Target, a YgjP-like metallopeptidase domain-containing protein from Paenibacillus: MHVFQFGSVIIPYELTRSSRRKTVSISVNQEGVKVIAPETAEHQVIEEVLYRKGAWIRTQLLNFEEMKQTSLQRRFVSGEKLPYLGRQYRLKIIKKADVDAPMLSFYQGQFLAEIHNDVAECQHRELIWPLYIDWVKHRGLILAKDE

Starting design, a 75-residue minibinder: SEEEIIEEIEEEFEAFVEEYGLKESSFPIKVFIIDLDGNYAEYVVIDDEAFIKFHKDDDDGVISVSKKKLFDESR

This is the structural model for those sequences.
């Protein structure tokens, strides 16, 4: 419903007001931007906060869009590239007999997935995609972008 | 004082968790900012852990960085 302009782009957001708040909060996810503001806050003040955080908001929107596209477009086979921090890195799949649970790591510019010998190729997405998402989350998707 | 800013934002975070229903969110990653007059905290919540960066003003004047477990159960 609401929008704000940041540079040459117009960013839509959902606004909720709360009588219990004295701060402005901005949340970003796959569905967009949500703002919670004090009941008494002037709309101009809310827009100033959004403008000051506009670059951060755009970065988060791009990150969530990239995660969504990775989920939709990847087959998780050896040699495939997975995105991380705006770059693409090769996936190498290592099948082992002594793996208790599938594991994913990042080493020397590659994602390494260790999975059991019995895993069929059609099961790769089901096993590796959650590990990739979890790895990205734990490596501080947001913190790493500050440099 | 920086300690007062941090305390005030932390109070707002606790209210945010309760009102927003953060524990019940279906998204595995929650990313948000709580802004108090230009001083703000950036939160990245993954599962039950929060990674928090406190800032003074809108520049890169980082006050502190912390990591908290949001839900006391565990294991």
């Amino acid at each position: 419903m609401h929008v704000f302009q940041f540079g040459s782009v117009i960013i839509p957001y959902e606004l909720t007001r709360s009588s219990r708040r004295k701060t402005v909060s901005i949340s970003v996810n796959q569905e967009g931007v949500k703002v919670i503001a004090p009941e008494t806050a002037e709309h101009q003040v809310i827009e100033e906060v959004l403008y000051r955080k506009g670059a951060w908001i755009r970065t988060q929107l791009l990150n969530f869009e990239e995660m969504k596209q990775t989920s939709l477009q990847r087959r998780f086979v050896s040699g495939e590239k997975l995105p991380y921090l705006g770059r693409q890195y090769r996936l190498k799949i290592i099948k082992k007999a002594d793996v208790d649970a599938p594991m994913l790591s990042f080493y020397q510019g590659q994602f390494l997935a260790e999975i059991h010998n019995d895993v069929a190729e059609c099961q790769h997405r089901e096993l590796i995609w959650p590990l990739y998402i979890d790895w990205v989350k734990h490596r501080g998707l947001i913190l790493a972008k500050d440099e | 004082s920086e300690e007062e800013i941090i305390e005030e934002i932390e109070e707002e975070f606790e209210a945010f968790v309760e009102e927003y229903g953060l524990k019940e969110s279906s998204f595995p990653i929650k990313v948000f900012i709580i802004d108090l007059d230009g001083n703000y905290a950036e939160y990245v919540v993954i599962d039950d852990e929060a990674f928090i960066k406190f800032h003074k003003d809108d520049d890169d004047g980082v006050i502190s960085v912390s990591k908290k477990k949001l839900f006391d159960e565990s294991r």

All structures, and all judgments of whether a change strengthens, weakens or preserves binding, are computed rather than measured.

## Round 1: Ile29Lys

The starting sequence serves as the working design. Ile29, in its first strand, rests against the target's Lys137. The substitution Ile29Lys is predicted to hurt binding severely. No reliable arrangement of the complex emerges. Replacing a hydrophobic side chain with a positive one beside a target lysine may cost packing and add repulsion.

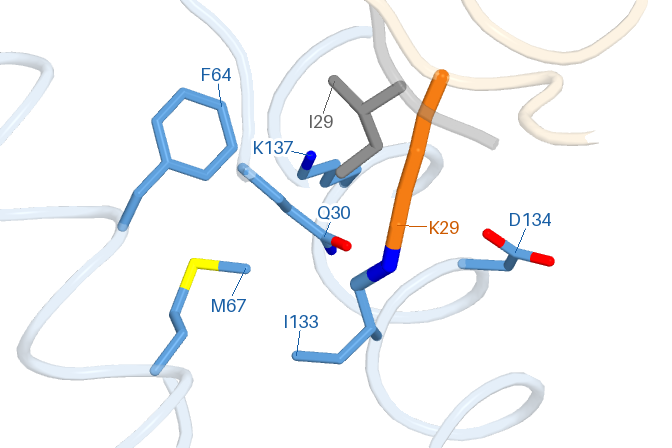
Ile29Lys near the target's Phe64, Met67 and Lys137, with the old side chain gray, the new one orange and target residues blue. Only one of the repeated predictions is pictured each time, with dashes for its possible hydrogen bonds; some don't hold up in repeat predictions, and the text doesn't count them.

## Round 2: Ile33Asp

The binder's Ile33, in the same strand, pairs backbone to backbone with the target's Ile26 and lies against its Lys53 and Trp56. With Ile33Asp, the binder is expected to bind far more weakly than the working design. Its placement becomes uncertain. Aspartate favors strands poorly and is costly to bury, which probably outweighs any attraction to Lys53.

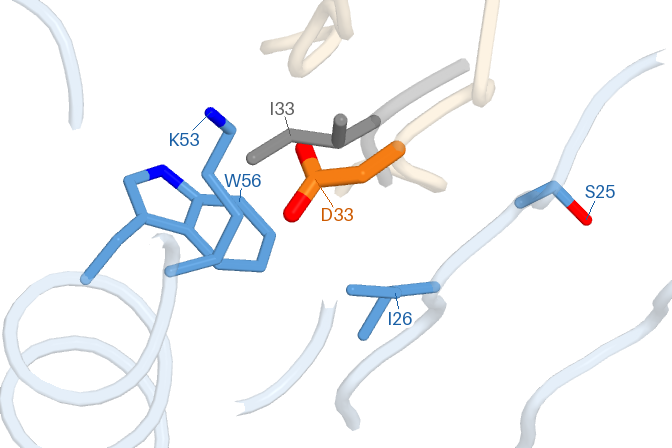
Ile33Asp laid onto the earlier pose, with the target's Ile26, Lys53 and Trp56.

## Round 3: Val31Ala

The binder's Val31 makes a backbone hydrogen bond with the target's Val28 and nestles against its Trp56, Gln60 and Phe64. The predicted effect of Val31Ala on affinity is strongly detrimental. The variant has no dependable bound position. Alanine can still form backbone bonds, so the likely losses are valine's hydrophobic bulk and its preference for strands.

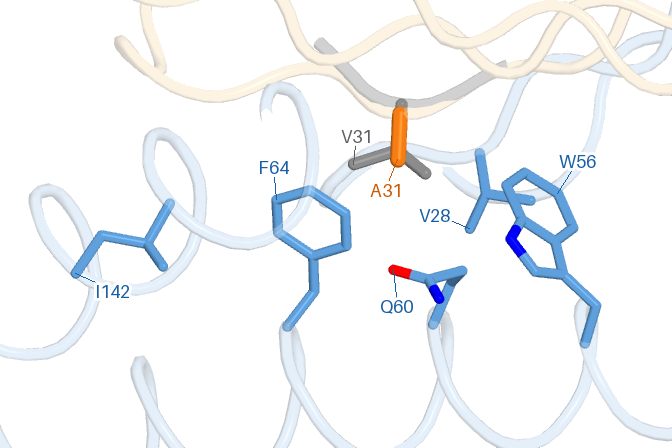
Val31Ala with the target's Val28, Trp56, Gln60 and Phe64.

## Round 4: Glu42Ile

Glu42, in the binder's second strand, both touches and hydrogen-bonds to the target's Trp56. Relative to the working design, Glu42Ile makes a much poorer predicted binder. The complex cannot be modelled with confidence. Isoleucine could lie against an indole ring but cannot accept a hydrogen bond from it, suggesting that the polar interaction matters here.

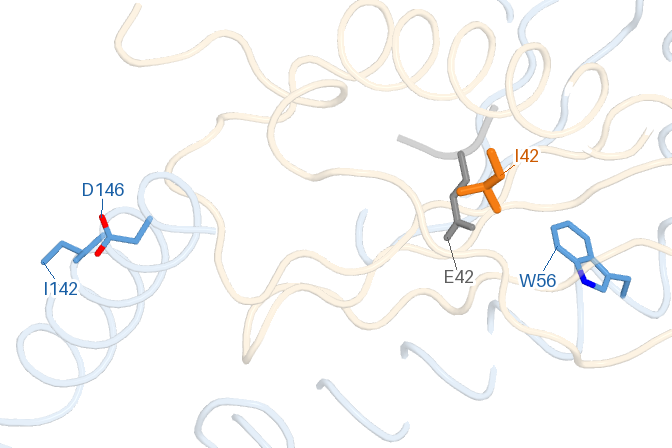
Glu42Ile beside the target's Trp56.

## Round 5: Ile46Thr

Further along the second strand, the binder's Ile46 contacts the target's Lys137. Computed binding strength for Ile46Thr is lower than for the working design. The binder shifts, bringing Thr46 against the target's Met67. Its Glu10, Phe27 and Val45 find new contacts, while its Glu19 stops packing against the target's Arg21. The smaller, more polar threonine may hold the original arrangement less well.

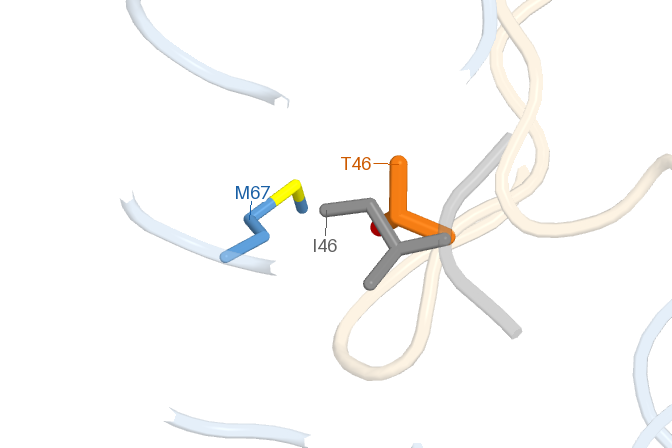
Ile46Thr near the target's Met67, with the old binder laid onto the new pose.

## Round 6: Ala15Gly

Ala15, in the binder's first helix, only grazes the target's Arg21. Ala15Gly is predicted to hurt binding. Glycine is just as marginal a contact, and the binder's Phe16 even gains one with the target's Ser27, so the contacts do not explain the decline. Glycine's flexibility may destabilize the helix.

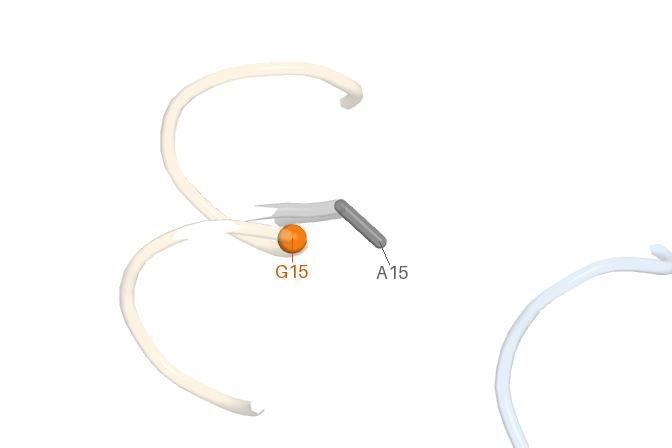
Ala15Gly, with no target residue close enough to be drawn.

## Round 7: Glu8Phe

Earlier in that helix, the binder's Glu8 has no consistent partner on the target. The Glu8Phe variant is expected to bind about as strongly as the working design. Phe8 reaches the target's loop residues Lys22 and Thr23, and the binder's Glu12, Phe16 and Ile34 add contacts. Covering this polar periphery with an aromatic ring apparently earns little, and Glu8 stays.

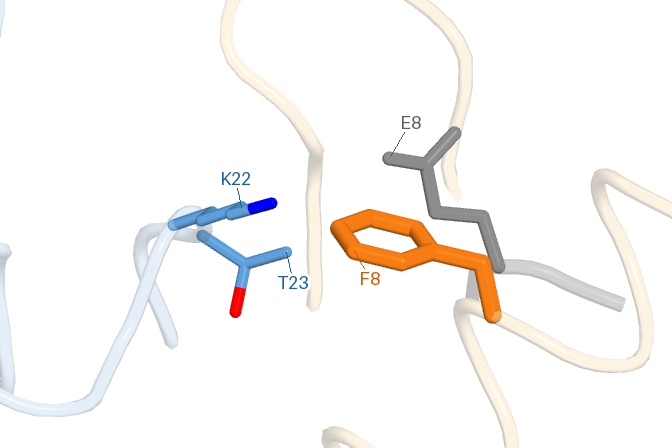
Glu8Phe with the target's Lys22 and Thr23.

## Round 8: Phe32Ile

Phe32, in the binder's first strand, leans on the target's Ser27. The predicted effect of Phe32Ile on affinity is beneficial, and this variant becomes the working design.

Ile32 pairs with the backbone of the target's Ile26 and packs against its Ile26, Lys53 and Trp56, essentially the role Ile33 had. The strand thus appears to slip by one residue, changing which side chains face the target's helix. A compact, beta-branched isoleucine probably suits both the strand and this hydrophobic site. In the binder's helix, Glu18 gains a salt bridge to the target's Arg20, while Glu12 and Phe16 add contacts with the target's Arg21 and Ser27, respectively.

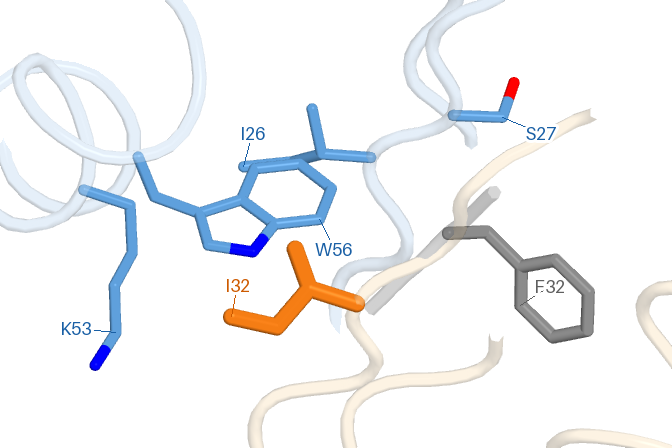
Phe32Ile with the target's Ile26, Ser27, Lys53 and Trp56.

## Round 9: Glu42Lys

The binder's Glu42 retains its hydrogen bond to the target's Trp56. Relative to the working design, Glu42Lys makes a far poorer predicted binder. No trustworthy docking results. Lysine is polar but, like isoleucine, cannot accept the indole's hydrogen bond, so both substitutions point to a need for an acceptor or a negative charge.

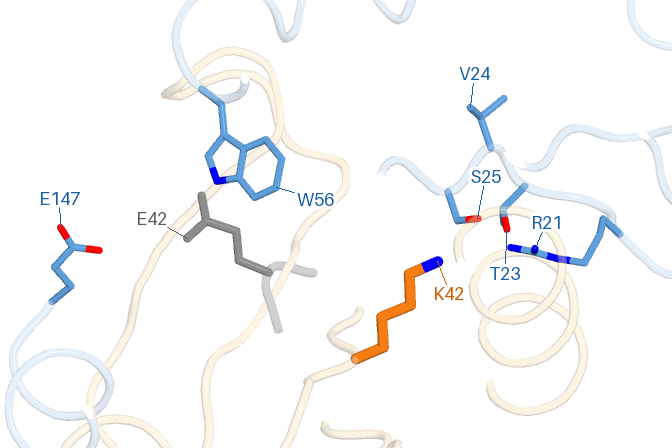
Glu42Lys laid onto the earlier pose, with target residues including Trp56.

## Round 10: Val31Leu

In the new strand alignment, the binder's Val31 sits against the target's Ser27. Modelled binding strength for Val31Leu is lower than for the working design. Leucine keeps that contact, and the binder's Phe27 reaches the target's Gln30, Phe64 and Met67, but the binder's Phe16, Glu19 and Ile29 each lose a contact. Like alanine, leucine lacks valine's beta branch and may support the strand less well.

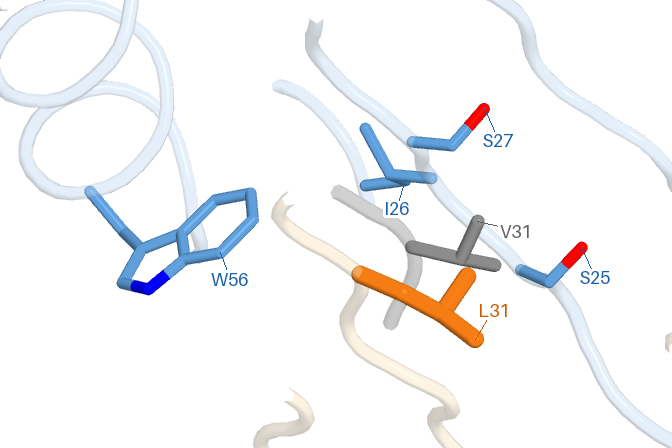
Val31Leu with the target's Ser25, Ile26, Ser27 and Trp56.

## Round 11: Ile29Lys

The binder's Ile29 now touches the target's Ser27 and Asn29. In this setting, Ile29Lys is predicted to hurt binding badly. Once again the binder cannot be placed reliably. Since the result recurs with different neighbors, repulsion by the target's Lys137 is unlikely to be the whole explanation, and the loss of isoleucine itself seems more important.

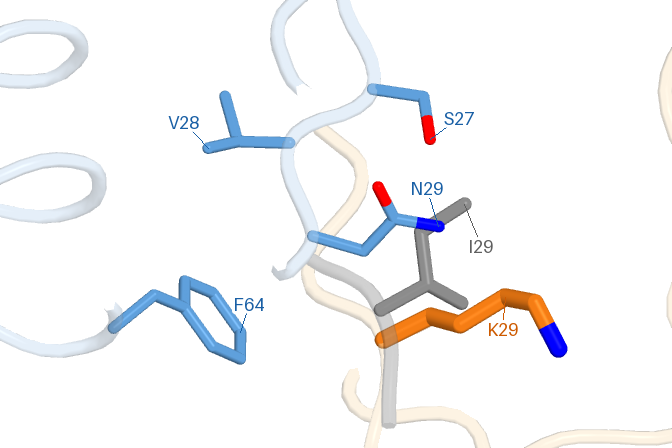
Ile29Lys with the target's Ser27, Val28, Asn29 and Phe64.

## Round 12: Val31Met

The binder's Val31, still against the target's Ser27, is changed to methionine. The Val31Met variant is expected to bind much more weakly than the working design. The binder moves, and Met31 pairs with the target's Val28 and contacts its Trp56 and Gln60, recalling the starting alignment. Despite new contacts elsewhere, the salt bridge from the binder's Glu18 to the target's Arg20 disappears. All three replacements suggest that valine's short, branched shape matters beyond simple hydrophobicity.

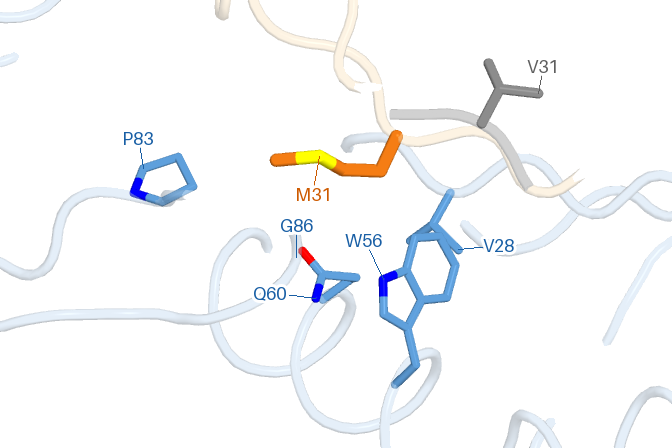
Val31Met with the target's Val28, Trp56 and Gln60, the old binder laid onto the new pose.

## Round 13: Glu19Gln

Glu19, in the binder's first helix, hydrogen-bonds to the target's Ser18, forms salt bridges with its Arg20 and Arg21, and packs against the latter. The predicted effect of Glu19Gln on affinity is sharply detrimental. Gln19 gives up these interactions and touches the target's Ile36 instead. Because glutamine is nearly the same size, the missing negative charge is the likely cause.

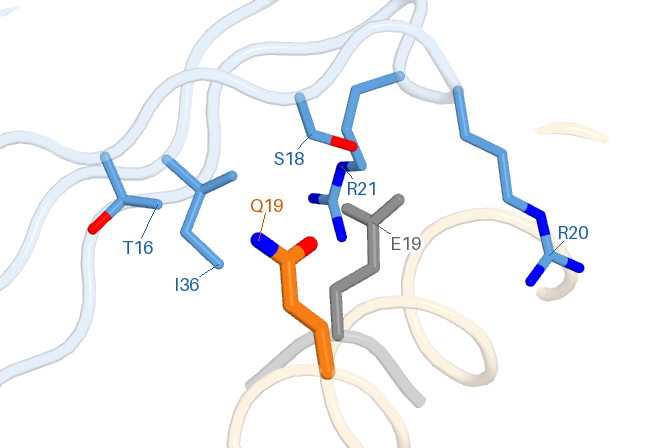
Glu19Gln with the target's Ser18, Arg20, Arg21 and Ile36.

## Round 14: Tyr20His

The binder's next residue, Tyr20, lies against the target's Lys34. Relative to the working design, Tyr20His makes a poorer predicted binder. His20 contacts the target's Ile36 instead, and the binder's Phe16 loses touch with the target's Ser27. The smaller, more polar ring probably covers this face of the target's sheet less well.

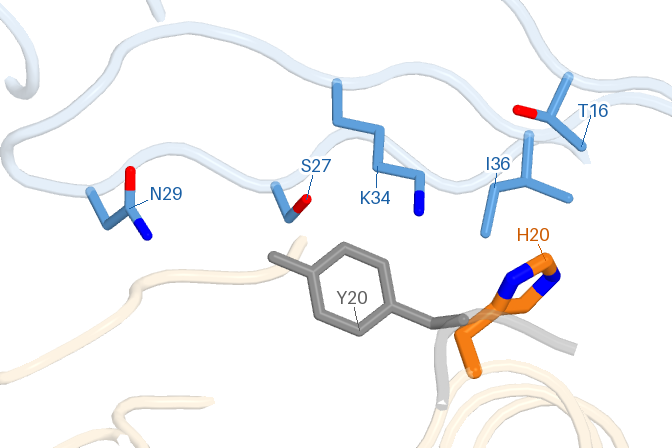
Tyr20His with the target's Ser27, Lys34 and Ile36.

## Round 15: Ile29Phe

The binder's Ile29, against the target's Ser27 and Asn29, is enlarged to phenylalanine. Computed binding strength for Ile29Phe is far lower than for the working design. Phe29 keeps only the Asn29 contact, and the binder's Glu19 no longer packs against the target's Arg21. Together with the lysine results, this suggests a need for isoleucine's shape, perhaps to support the binder's own fold.

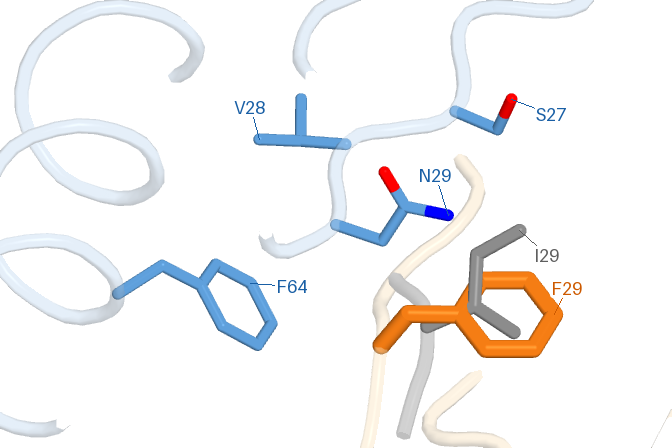
Ile29Phe with the target's Ser27, Val28, Asn29 and Phe64.

## Round 16: Ala15Ile

The binder's Ala15 just brushes the target's Arg20 and Arg21. Ala15Ile is predicted to help binding, and it joins Phe32Ile in the working design. Ile15 packs against Arg20, plausibly using the arginine's aliphatic stem, which alanine and glycine are too short to cover. The binder's Tyr20 also gains the target's Ser27. The improvement comes even though the binder's Glu12 loses a salt bridge to Arg21 and its Ile29 leaves the target's Ser27 and Asn29.

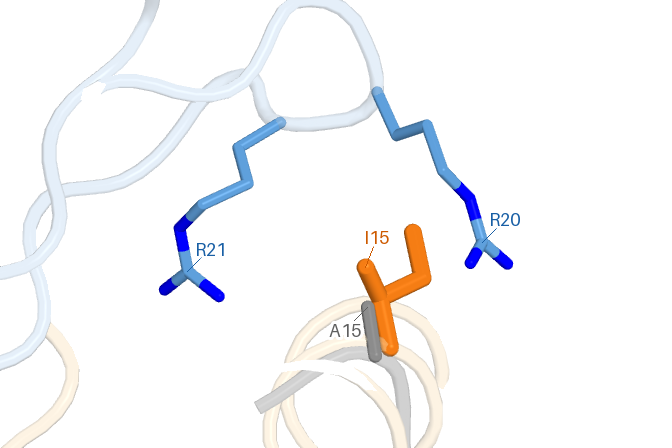
Ala15Ile with the target's Arg20 and Arg21.

## Round 17: Glu12Tyr

Glu12, in the binder's first helix, lies along the target's Arg21, Lys22 and Thr23, hydrogen-bonding to the backbone of the last two and to the threonine side chain. With Glu12Tyr, the binder is expected to bind far more weakly than the working design. Tyr12 merely rests on Thr23, and the binder's Ser26 and Ile29 gain contacts without compensating. A bulky phenol presumably cannot reproduce the carboxylate's several bonds to this loop.

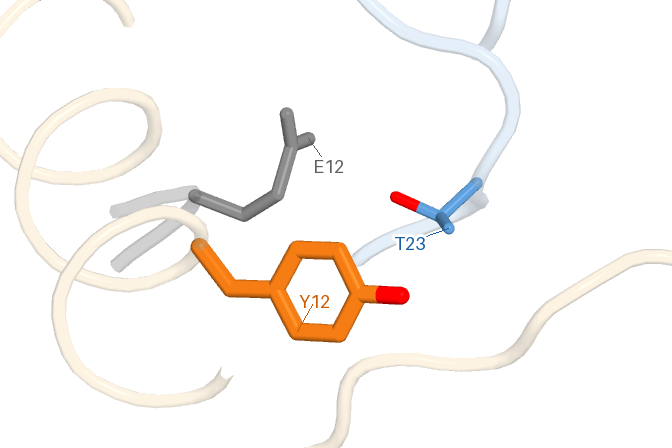
Glu12Tyr near the target's Thr23, with the old binder laid onto the new pose.

## What the target wants

The best design carries Ala15Ile and Phe32Ile, and is predicted to bind far better than the start, with a confidently modelled interface.

Final design: SEEEIIEEIEEEFEIFVEEYGLKESSFPIKVIIIDLDGNYAEYVVIDDEAFIKFHKDDDDGVISVSKKKLFDESR

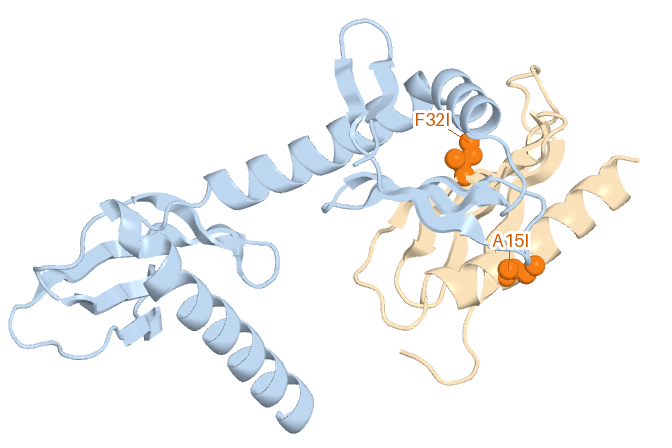
The final complex, with the target pale blue, the binder pale orange and the changed side chains as orange spheres.

The predictions favor a binder that extends the target's sheet, with binder residues Lys30, Ile32 and Ile34 pairing with the target's Val28, Ile26 and Val24. Their side chains meet the target's helix at Lys53, Trp56, Gln60 and Phe64, flanked by the binder's Pro28 and Tyr40. Beta-branched hydrophobic residues are preferred at binder positions 29, 31 and 32, and the binder's Glu42 supplies an acceptor for the target's Trp56.

On the binder's helix, the predictions favor glutamates at 12, 18 and 19 for the target's basic loop from Arg20 to Thr23, isoleucine at 15 against Arg20, and large aromatics at 16 and 20 over the target's sheet.

They disfavor replacing the binder's Glu12, Glu19 or Glu42, putting glycine at 15 or histidine at 20, and exchanging its branched strand residues for charged, polar or differently shaped ones. Extra contacts alone, as with Phe8 at the periphery, do not ensure better predicted binding.